A tryptophan, set in a strand beside a phenylalanine, marked the site studied here on a GCN5-related N-acetyltransferase from Maridesulfovibrio. The binder was a 64-residue miniprotein. All structures and outcomes below came from computation, and no affinity was measured.

Target sequence: MPKVHSAIISDFDKWIELAREVEPLFGPMADEPEFHEGLRQAINSGTAFCMKDGDSASSELLGGIIVFPEPNEIVWFAVAQKARGKGIGSILLDYAINQLSNERPIAVTTFAPEIESGKPAVNLYKKYGFKESKSGPINPAGIETVIMEKAPN

Starting binder: MDDEELERLKRLIESNPDLREYLRSQGFDVDLEKLSESERERAKQEVGRYFLANYSQAGQSEDD

Structure prediction before any mutation:
């Protein structure tokens, strides 16, 4: 099983390819300058984490997750289709939780549970102790979201 | 930032009430014309952070 590591700038292009794969659920981002800037900053801050199917800059991302430590949030999380069903999401989520504070709630905005294609994400968050807290905004794909929180220890 | 990027960001802010509220919460005037160049670059960075937060969705896992 590949290991989780902090993304570096040479991973940027492959991260964009992963982002393009998930646009049907997330909305346009792979070609958006604002998404590029946000990703670059997360990489440079050491808060973008990924698993790759090899050790080179050309290696595909199996998944990626980004956190914002100050508000104690998970702010981006996707697993490549080819990597699903292999525990990649669980490994990334566990890693990200351990990079955040357990003395404050951890928050994430994800698909509303009524959204069929978003149920695997909601189920994964529930497995790690997240519970629905309140309605979230409509995402850039026009999909309803909820805010889920994991209580502090 | 160049004039095209500035106009793009202005339209983005004008069309997105939640982005405006976010920027105000971070201490920015939402009228980018009033900001210095360094303030505009920081505002661009915060817009990037905002748009990342809009994409806070999990990928699928079949560990369950």

In the starting model, the binder's first and third helices lay against the target helix bearing Glu34, and binder Leu52 reached target Trp76. The binder's C-terminal loop ran on past target Phe77. Each step mutated the template, meaning the best design so far, and was judged against it.

## Step 1: L52N and Y55W

With L52N and Y55W in the third helix, the binder was predicted to bind more weakly. Leu52 had rested among target Phe35, Gly38, Ile66, Phe68 and Trp76. Binder Tyr55 had touched target Phe26, Met29 and Pro140, among others, and hydrogen-bonded to the backbone of Pro28. The variant could not be placed reliably. A polar amide may have suited the oily patch poorly, or the larger indole may not have fitted. The starting design remained the template.

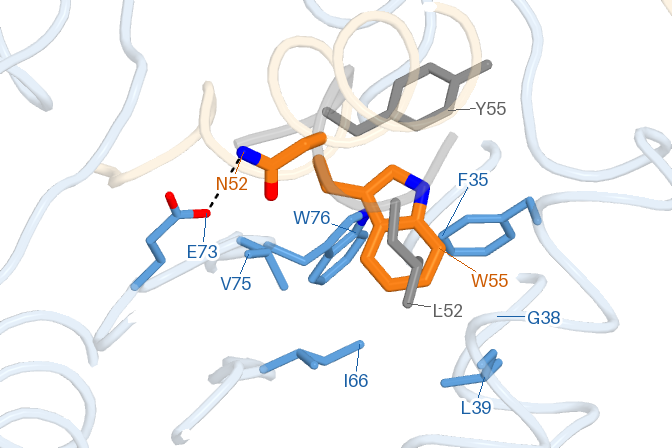
L52N and Y55W near target Phe35, Ile66 and Trp76, with old side chains in gray, new ones in orange and target residues in blue. The close-ups each come from a single predicted structure, whose polar contacts are dashed; the text goes by what most predictions agree on, which may be fewer bonds.

## Step 2: F51Y and S56Y

F51Y and S56Y together raised predicted affinity. Position 51, in the third helix, lay against target Glu34 with either ring. Ser56, at the start of the loop, had hydrogen-bonded to the backbone of target Ile74 and Val75, whereas Tyr56 packed against target Met29, Glu32, Glu34 and Phe35.

The pose shifted. Binder Tyr55 left target Phe26, Pro28 and Met29, while binder Ala53, Gln57 and Gln60 reached target Phe68, Thr109 and Leu25, respectively. An aromatic ring beside methionine and phenylalanine was a plausible source of the gain, although neither mutation was tested alone. Both entered the template.

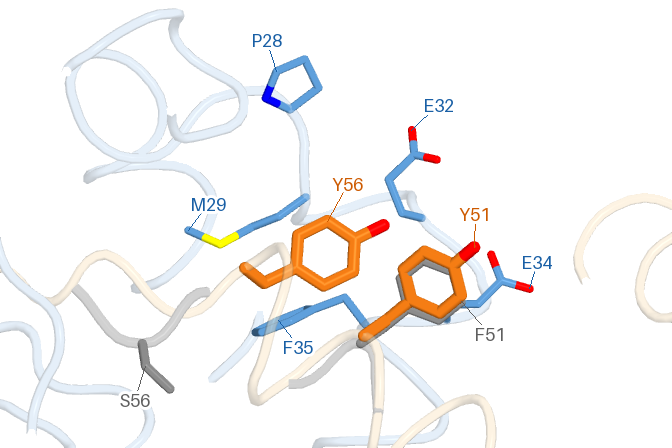
F51Y and S56Y near target Met29, Glu34 and Phe35, with the old binder laid onto the new pose.

## Step 3: A58G

The loop mutation A58G was computed to be favorable. Ala58 had leaned on target Phe111, while glycine only brushed that ring and its neighbors, including Phe26 and Thr110. Elsewhere, binder Gln60 gained contact with target Arg84. Glycine adds no packing of its own, so the benefit may have come from relieved crowding or a backbone freer to settle into the site. Gly58 was kept.

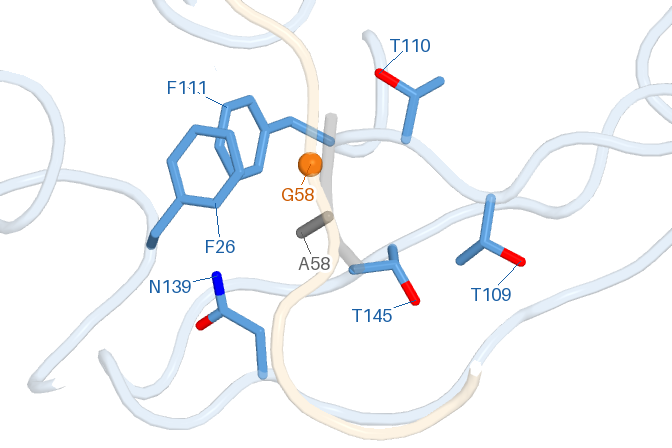
A58G among target Phe26, Thr109, Thr110 and Phe111.

## Step 4: L12F and R49Y

Predicted affinity fell sharply with L12F and R49Y. Leu12, in the first helix, had touched target Glu34, and Arg49, in the third, had lain against target Phe68. No dependable pose emerged for the variant, so the contacts could not show which new ring was responsible. Both mutations were dropped.

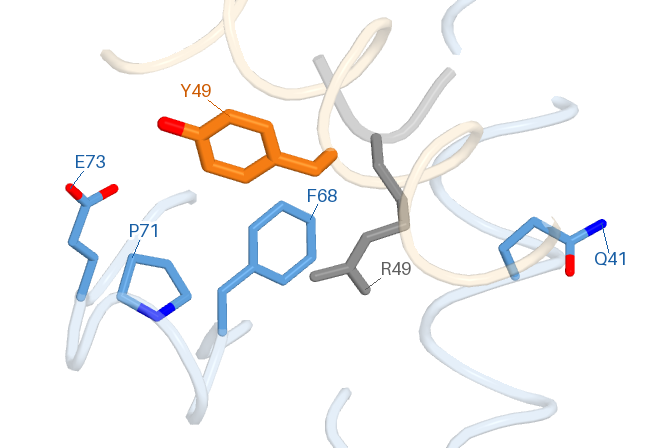
R49Y near target Gln41, Phe68, Pro71 and Glu73.

## Step 5: R8K

R8K alone made the binder far less likely to bind, by the model. From the first helix, Arg8 had formed salt bridges with target Glu32 and Glu34 and rested on Pro33. Lysine preserves the charge, though it lacks arginine's broad, hydrogen-bonding guanidinium group. The variant's placement was too uncertain to explain so large a loss from so conservative a change. Arg8 stayed.

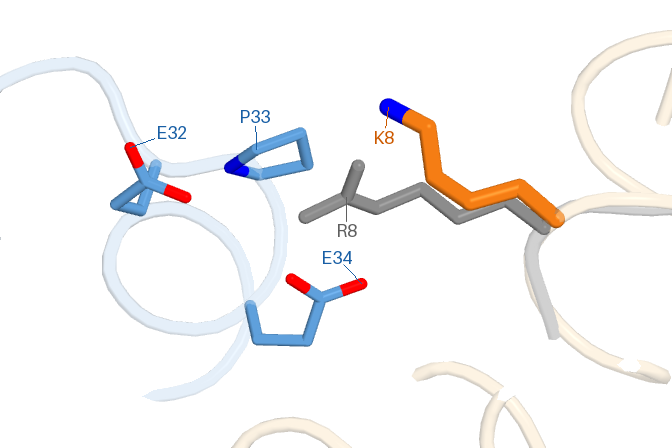
R8K beside target Glu32, Pro33 and Glu34, with the variant laid onto the earlier pose.

## Step 6: L12F and Y56L

When L12F was paired with Y56L, predicted affinity was much lower. Binder Phe12 touched target Glu34 just as leucine had. Binder Leu56, however, gave up the tyrosine's packing against target Met29 and Phe35 and merely grazed Val75 and Thr109.

Binder Tyr51 moved in against target Phe35 and the Pro28 backbone, but binder Leu52 lost target Val75 and Trp76. This rearrangement suggested that a ring at 56 helped seat the helix. Because L12F had now appeared in both this setback and that of step 4, it also remained suspect. The template was unchanged.

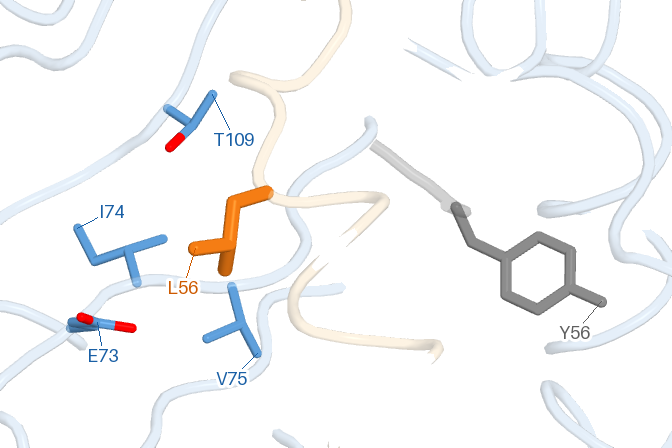
Y56L near target Glu73, Ile74, Val75 and Thr109, with the old binder laid onto the new pose.

## Step 7: N54E and S61N

The combination of N54E and S61N was computed to be unfavorable. Position 54, in the third helix, stayed peripheral, skimming target Pro137 before and Pro140 after. In the loop, Ser61 had sat against target Phe77, whereas asparagine lay against Val79 and Arg84. Binder Glu62 lost its backbone hydrogen bond with target Gly85, and binder Ala53 lost target Val75. The longer side chain at 61 may have displaced the loop. Neither mutation was retained.

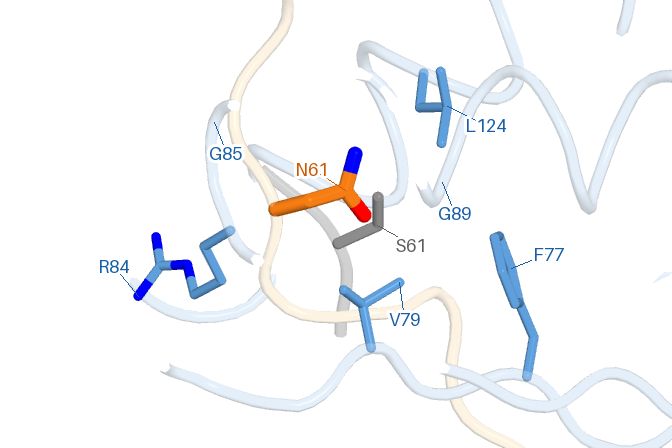
S61N near target Phe77, Val79, Arg84 and Gly85.

## Step 8: G58D and G59D

A binder carrying G58D and G59D was predicted to bind far more weakly. Both loop glycines had passed lightly over target Phe26, Phe77, Thr110 and Phe111. The model found no convincing arrangement for the variant. Adjacent carboxylates would probably repel each other and be costly to strip of water in such aromatic surroundings. The template kept its glycines.

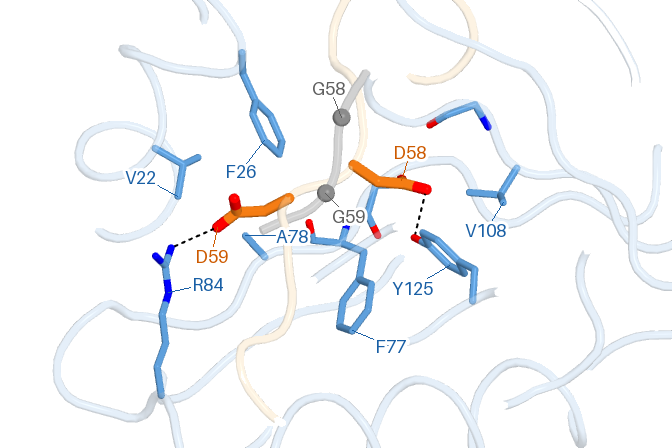
G58D and G59D near target Phe26, Phe77, Thr109 and Tyr125.

## Step 9: R49H and D63Q

R49H with D63Q lowered predicted affinity. Binder His49 preserved the arginine's contact with target Phe68. Near the end of the loop, Asp63 had hydrogen-bonded to the backbone of target Gly87, Ile88 and Ser90, and to the Ser90 side chain. Glutamine exchanged this network for a backbone hydrogen bond with target Gly85, which binder Glu62 lost.

New hydrogen bonds from binder Gln57 to target Thr109 and binder Asp64 to target Ser90 evidently did not compensate. A short carboxylate is well suited to gathering backbone NH groups, which may explain the result. The pair was discarded.

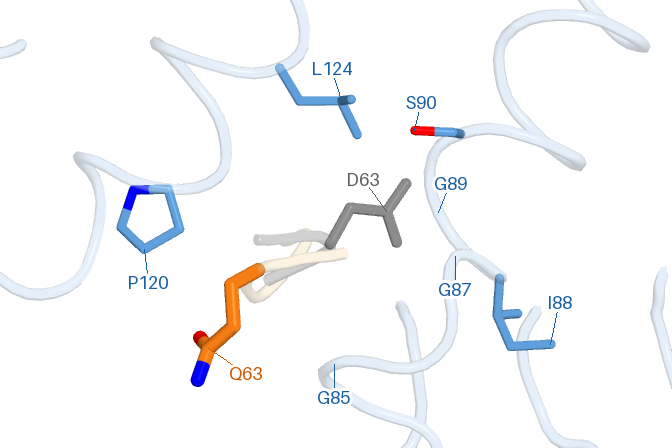
D63Q beside target Gly85, Gly87, Ile88 and Ser90.

## Step 10: Q60V and S61A

Predicted affinity rose with the loop mutations Q60V and S61A. Gln60 had packed against and hydrogen-bonded to target Arg84. Valine instead nestled against target Val22, Phe26 and Ala78, keeping the backbone hydrogen bond with Val79 and adding one with Phe77. Binder Ala61 stayed on target Phe77 and gained a backbone hydrogen bond with Ala121.

Valine favors an extended backbone, so it may have both filled a nonpolar recess and helped the loop pair with the target strand. The mutations were carried forward together, their shares of the gain unresolved.

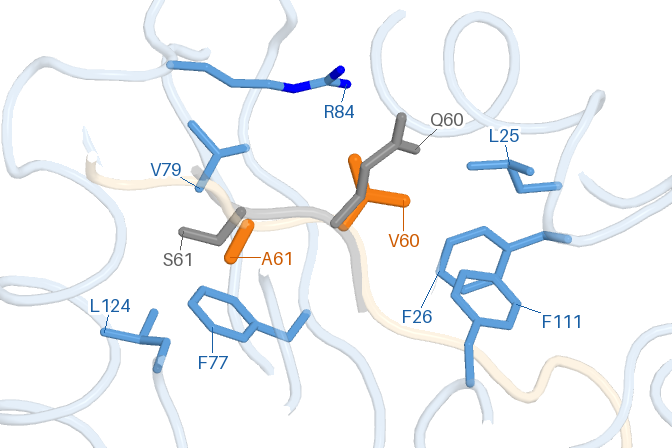
Q60V and S61A near target Leu25, Phe26, Phe77 and Val79.

## Step 11: G48V and E62Q

G48V and E62Q brought a steep fall in predicted affinity. Gly48, in the third helix, had just skimmed target Glu34, Glu37 and Gly38. Glu62, in the loop, had touched target Arg84 and Pro120 and made a backbone hydrogen bond with Gly85. With no trustworthy pose, the cause stayed open: valine may have pushed the helices apart, or a useful negative charge near the arginine may have been lost. Neither change was adopted.

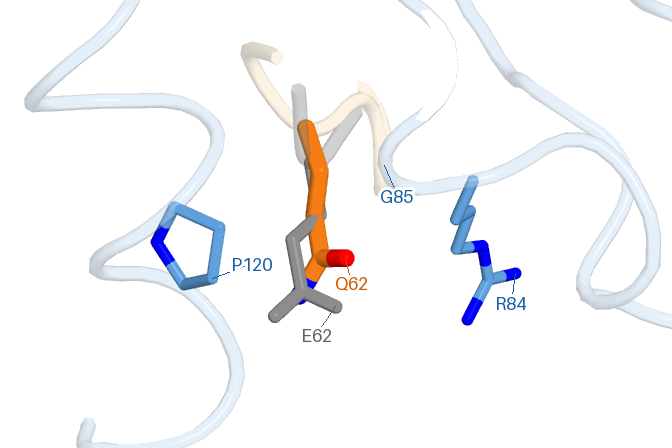
E62Q near target Arg84, Gly85 and Pro120.

## Step 12: K44Y and A61L

The variant with K44Y and A61L was less likely to bind, by the model. Tyr44, in the third helix, lay against target Glu37 as lysine had, but without a complementary charge. Binder Leu61 spread over target Phe77, Ala78, Val79 and Ala121, yet lost the backbone hydrogen bond with Ala121.

Its neighbors also lost backbone bonds, binder Val60 with target Phe77 and binder Glu62 with target Gly85. As in step 7, a larger residue at 61 seemed to disturb the loop. The template stood.

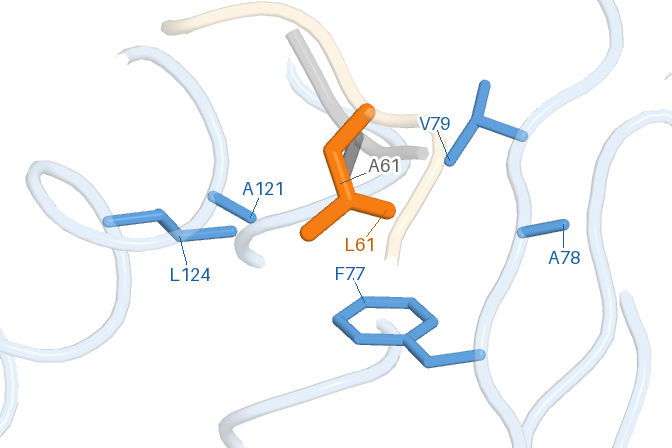
A61L among target Phe77, Ala78, Val79 and Ala121.

## Step 13: Q57I and G59S

With Q57I and G59S in the loop, the binder was predicted to bind more tightly. Gln57 had touched target Thr109 and made a hydrogen bond to Asn139 through its backbone, whereas isoleucine packed against Pro137 and Thr145. Where glycine had made only glancing contact, binder Ser59 lay against target Phe77 and Tyr125 and hydrogen-bonded to Thr110 and Tyr125.

Binder Tyr56 and Val60 also picked up target Glu34 and Leu25, while binder Glu62 and Asp63 loosened their contacts with target Gly85 and Ser90. A small, neutral hydroxyl appeared to satisfy polar groups among the rings, though the isoleucine's packing could equally have contributed. This variant became the template.

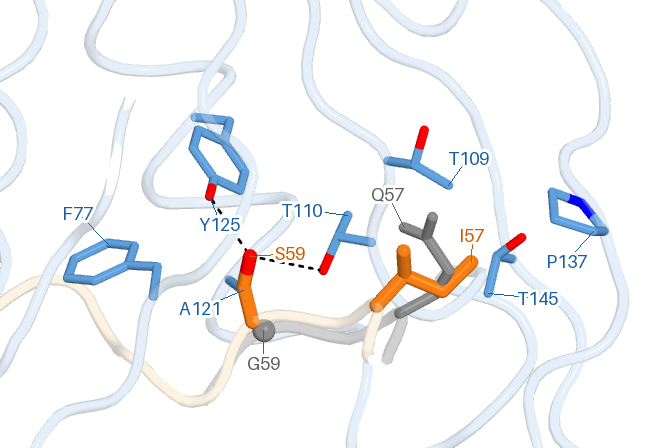
Q57I and G59S near target Thr110, Tyr125, Pro137 and Thr145.

## Step 14: L52V

L52V left predicted affinity essentially unchanged. The shorter side chain held on to target Phe35 and Gly38 but no longer reached Ile66, Phe68, Val75 or Trp76, and binder Gln45 slipped off target Gln41. Leucine's full reach was apparently dispensable in this template, a reminder that lost contacts need not carry a cost. With nothing gained, Leu52 was retained.

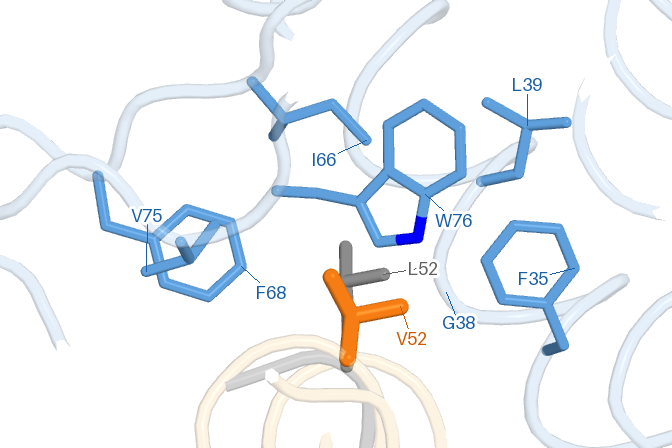
L52V near target Phe35, Gly38, Ile66, Phe68 and Trp76.

## Step 15: G48D and Y55A

G48D and Y55A, both in the third helix, were computed to be strongly unfavorable. Asp48 hydrogen-bonded to target Gln41 but brought its negative charge close to target Glu37. Ala55 only grazed target Phe26 and Pro140, where tyrosine had packed against the proline.

Binder Lys44 formed a salt bridge with target Glu37, but binder Leu52 lost target Trp76 and binder Tyr56 lost target Glu34. Repulsion and the missing ring could each have mattered. Together with step 11, the result hinted that position 48 had little room for a side chain. Both mutations were set aside.

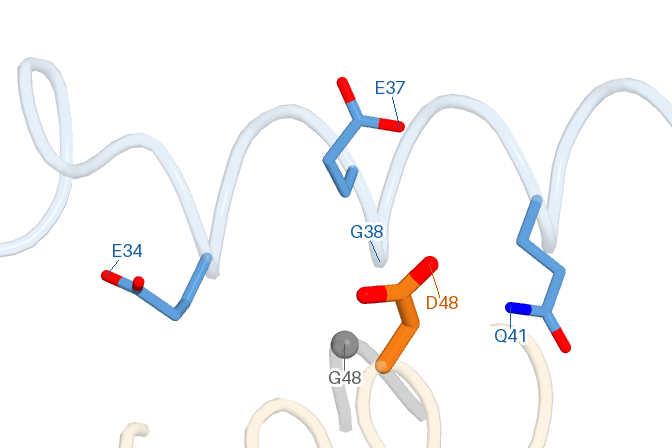
G48D facing target Glu34, Glu37, Gly38 and Gln41.

## Step 16: R8S and A53L

Predicted affinity was lower with R8S and A53L. Binder Ser8 made no lasting contact, forfeiting the salt bridges with target Glu32 and Glu34. In the third helix, Leu53 kept target Phe68 but traded Val75 for Pro71. Binder Arg49 gained a hydrogen bond to the target Glu70 backbone, while binder Leu52 lost target Ile66, Val75 and Trp76.

The bulkier residue at 53 may have lifted the helix. A pose survived without Arg8, so the severity of R8K could not be put down simply to missing salt bridges. Neither mutation was kept.

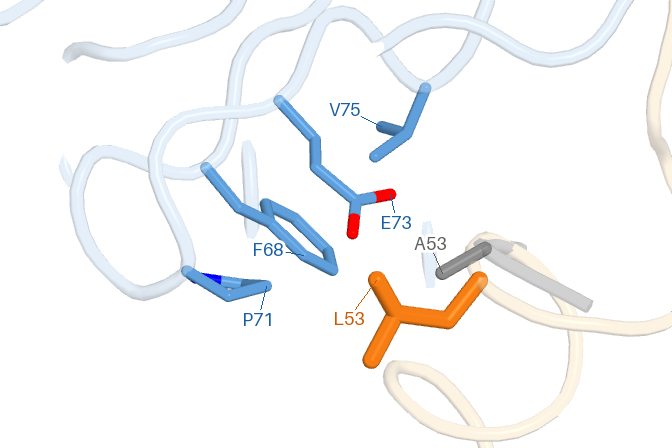
A53L near target Phe68, Pro71, Glu73 and Val75.

## The resulting design

The best design was the template from step 13, carrying F51Y, S56Y, Q57I, A58G, G59S, Q60V and S61A. It was predicted to bind far more tightly than the starting binder, and its interface was modelled with confidence.

Final binder: MDDEELERLKRLIESNPDLREYLRSQGFDVDLEKLSESERERAKQEVGRYYLANYYIGSVAEDD

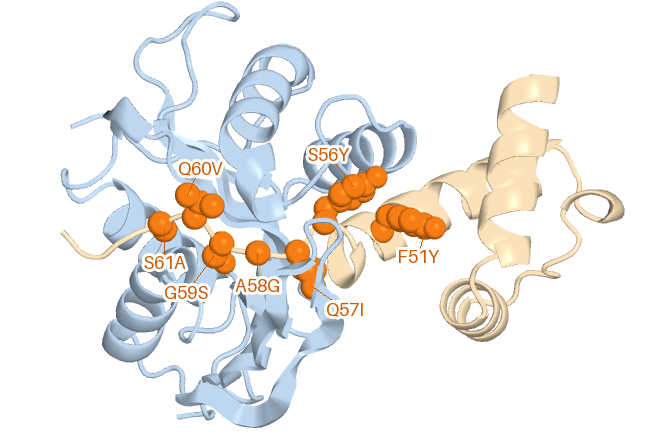
The whole final complex, with the target in pale blue, the binder in pale orange and the side chains that differ from the start as orange spheres.

## What the target wanted

Along the binder's helices, the predictions favored Arg8 opposite target Glu32 and Glu34, glycine at 48, and a small residue at 53. Position 52 accepted either leucine or valine against target Phe35. The best design also had tyrosines at 51 and 55, on target Glu34 and Pro140.

Most of the favorable mutations lay in the binder's loop. There the predictions favored an aromatic ring at 56 against target Met29 and Phe35, a branched nonpolar residue at 57 by Pro137, and glycine at 58. They favored a small hydroxyl at 59 for target Thr110 and Tyr125, valine at 60 against Val22 and Phe26, and alanine at 61, with backbone hydrogen bonds to Phe77, Val79 and Ala121. The acidic residues at 62 and 63 were retained, ending up on target Arg84 and in a salt bridge with Lys127, respectively.

The predictions weighed against lysine at binder position 8, phenylalanine at 12, added bulk at 48, 53 or 61, asparagine at 52, and negative charge at 48, 58 or 59. Apart from R8K, these warnings came from paired mutations and so applied less surely to any single position.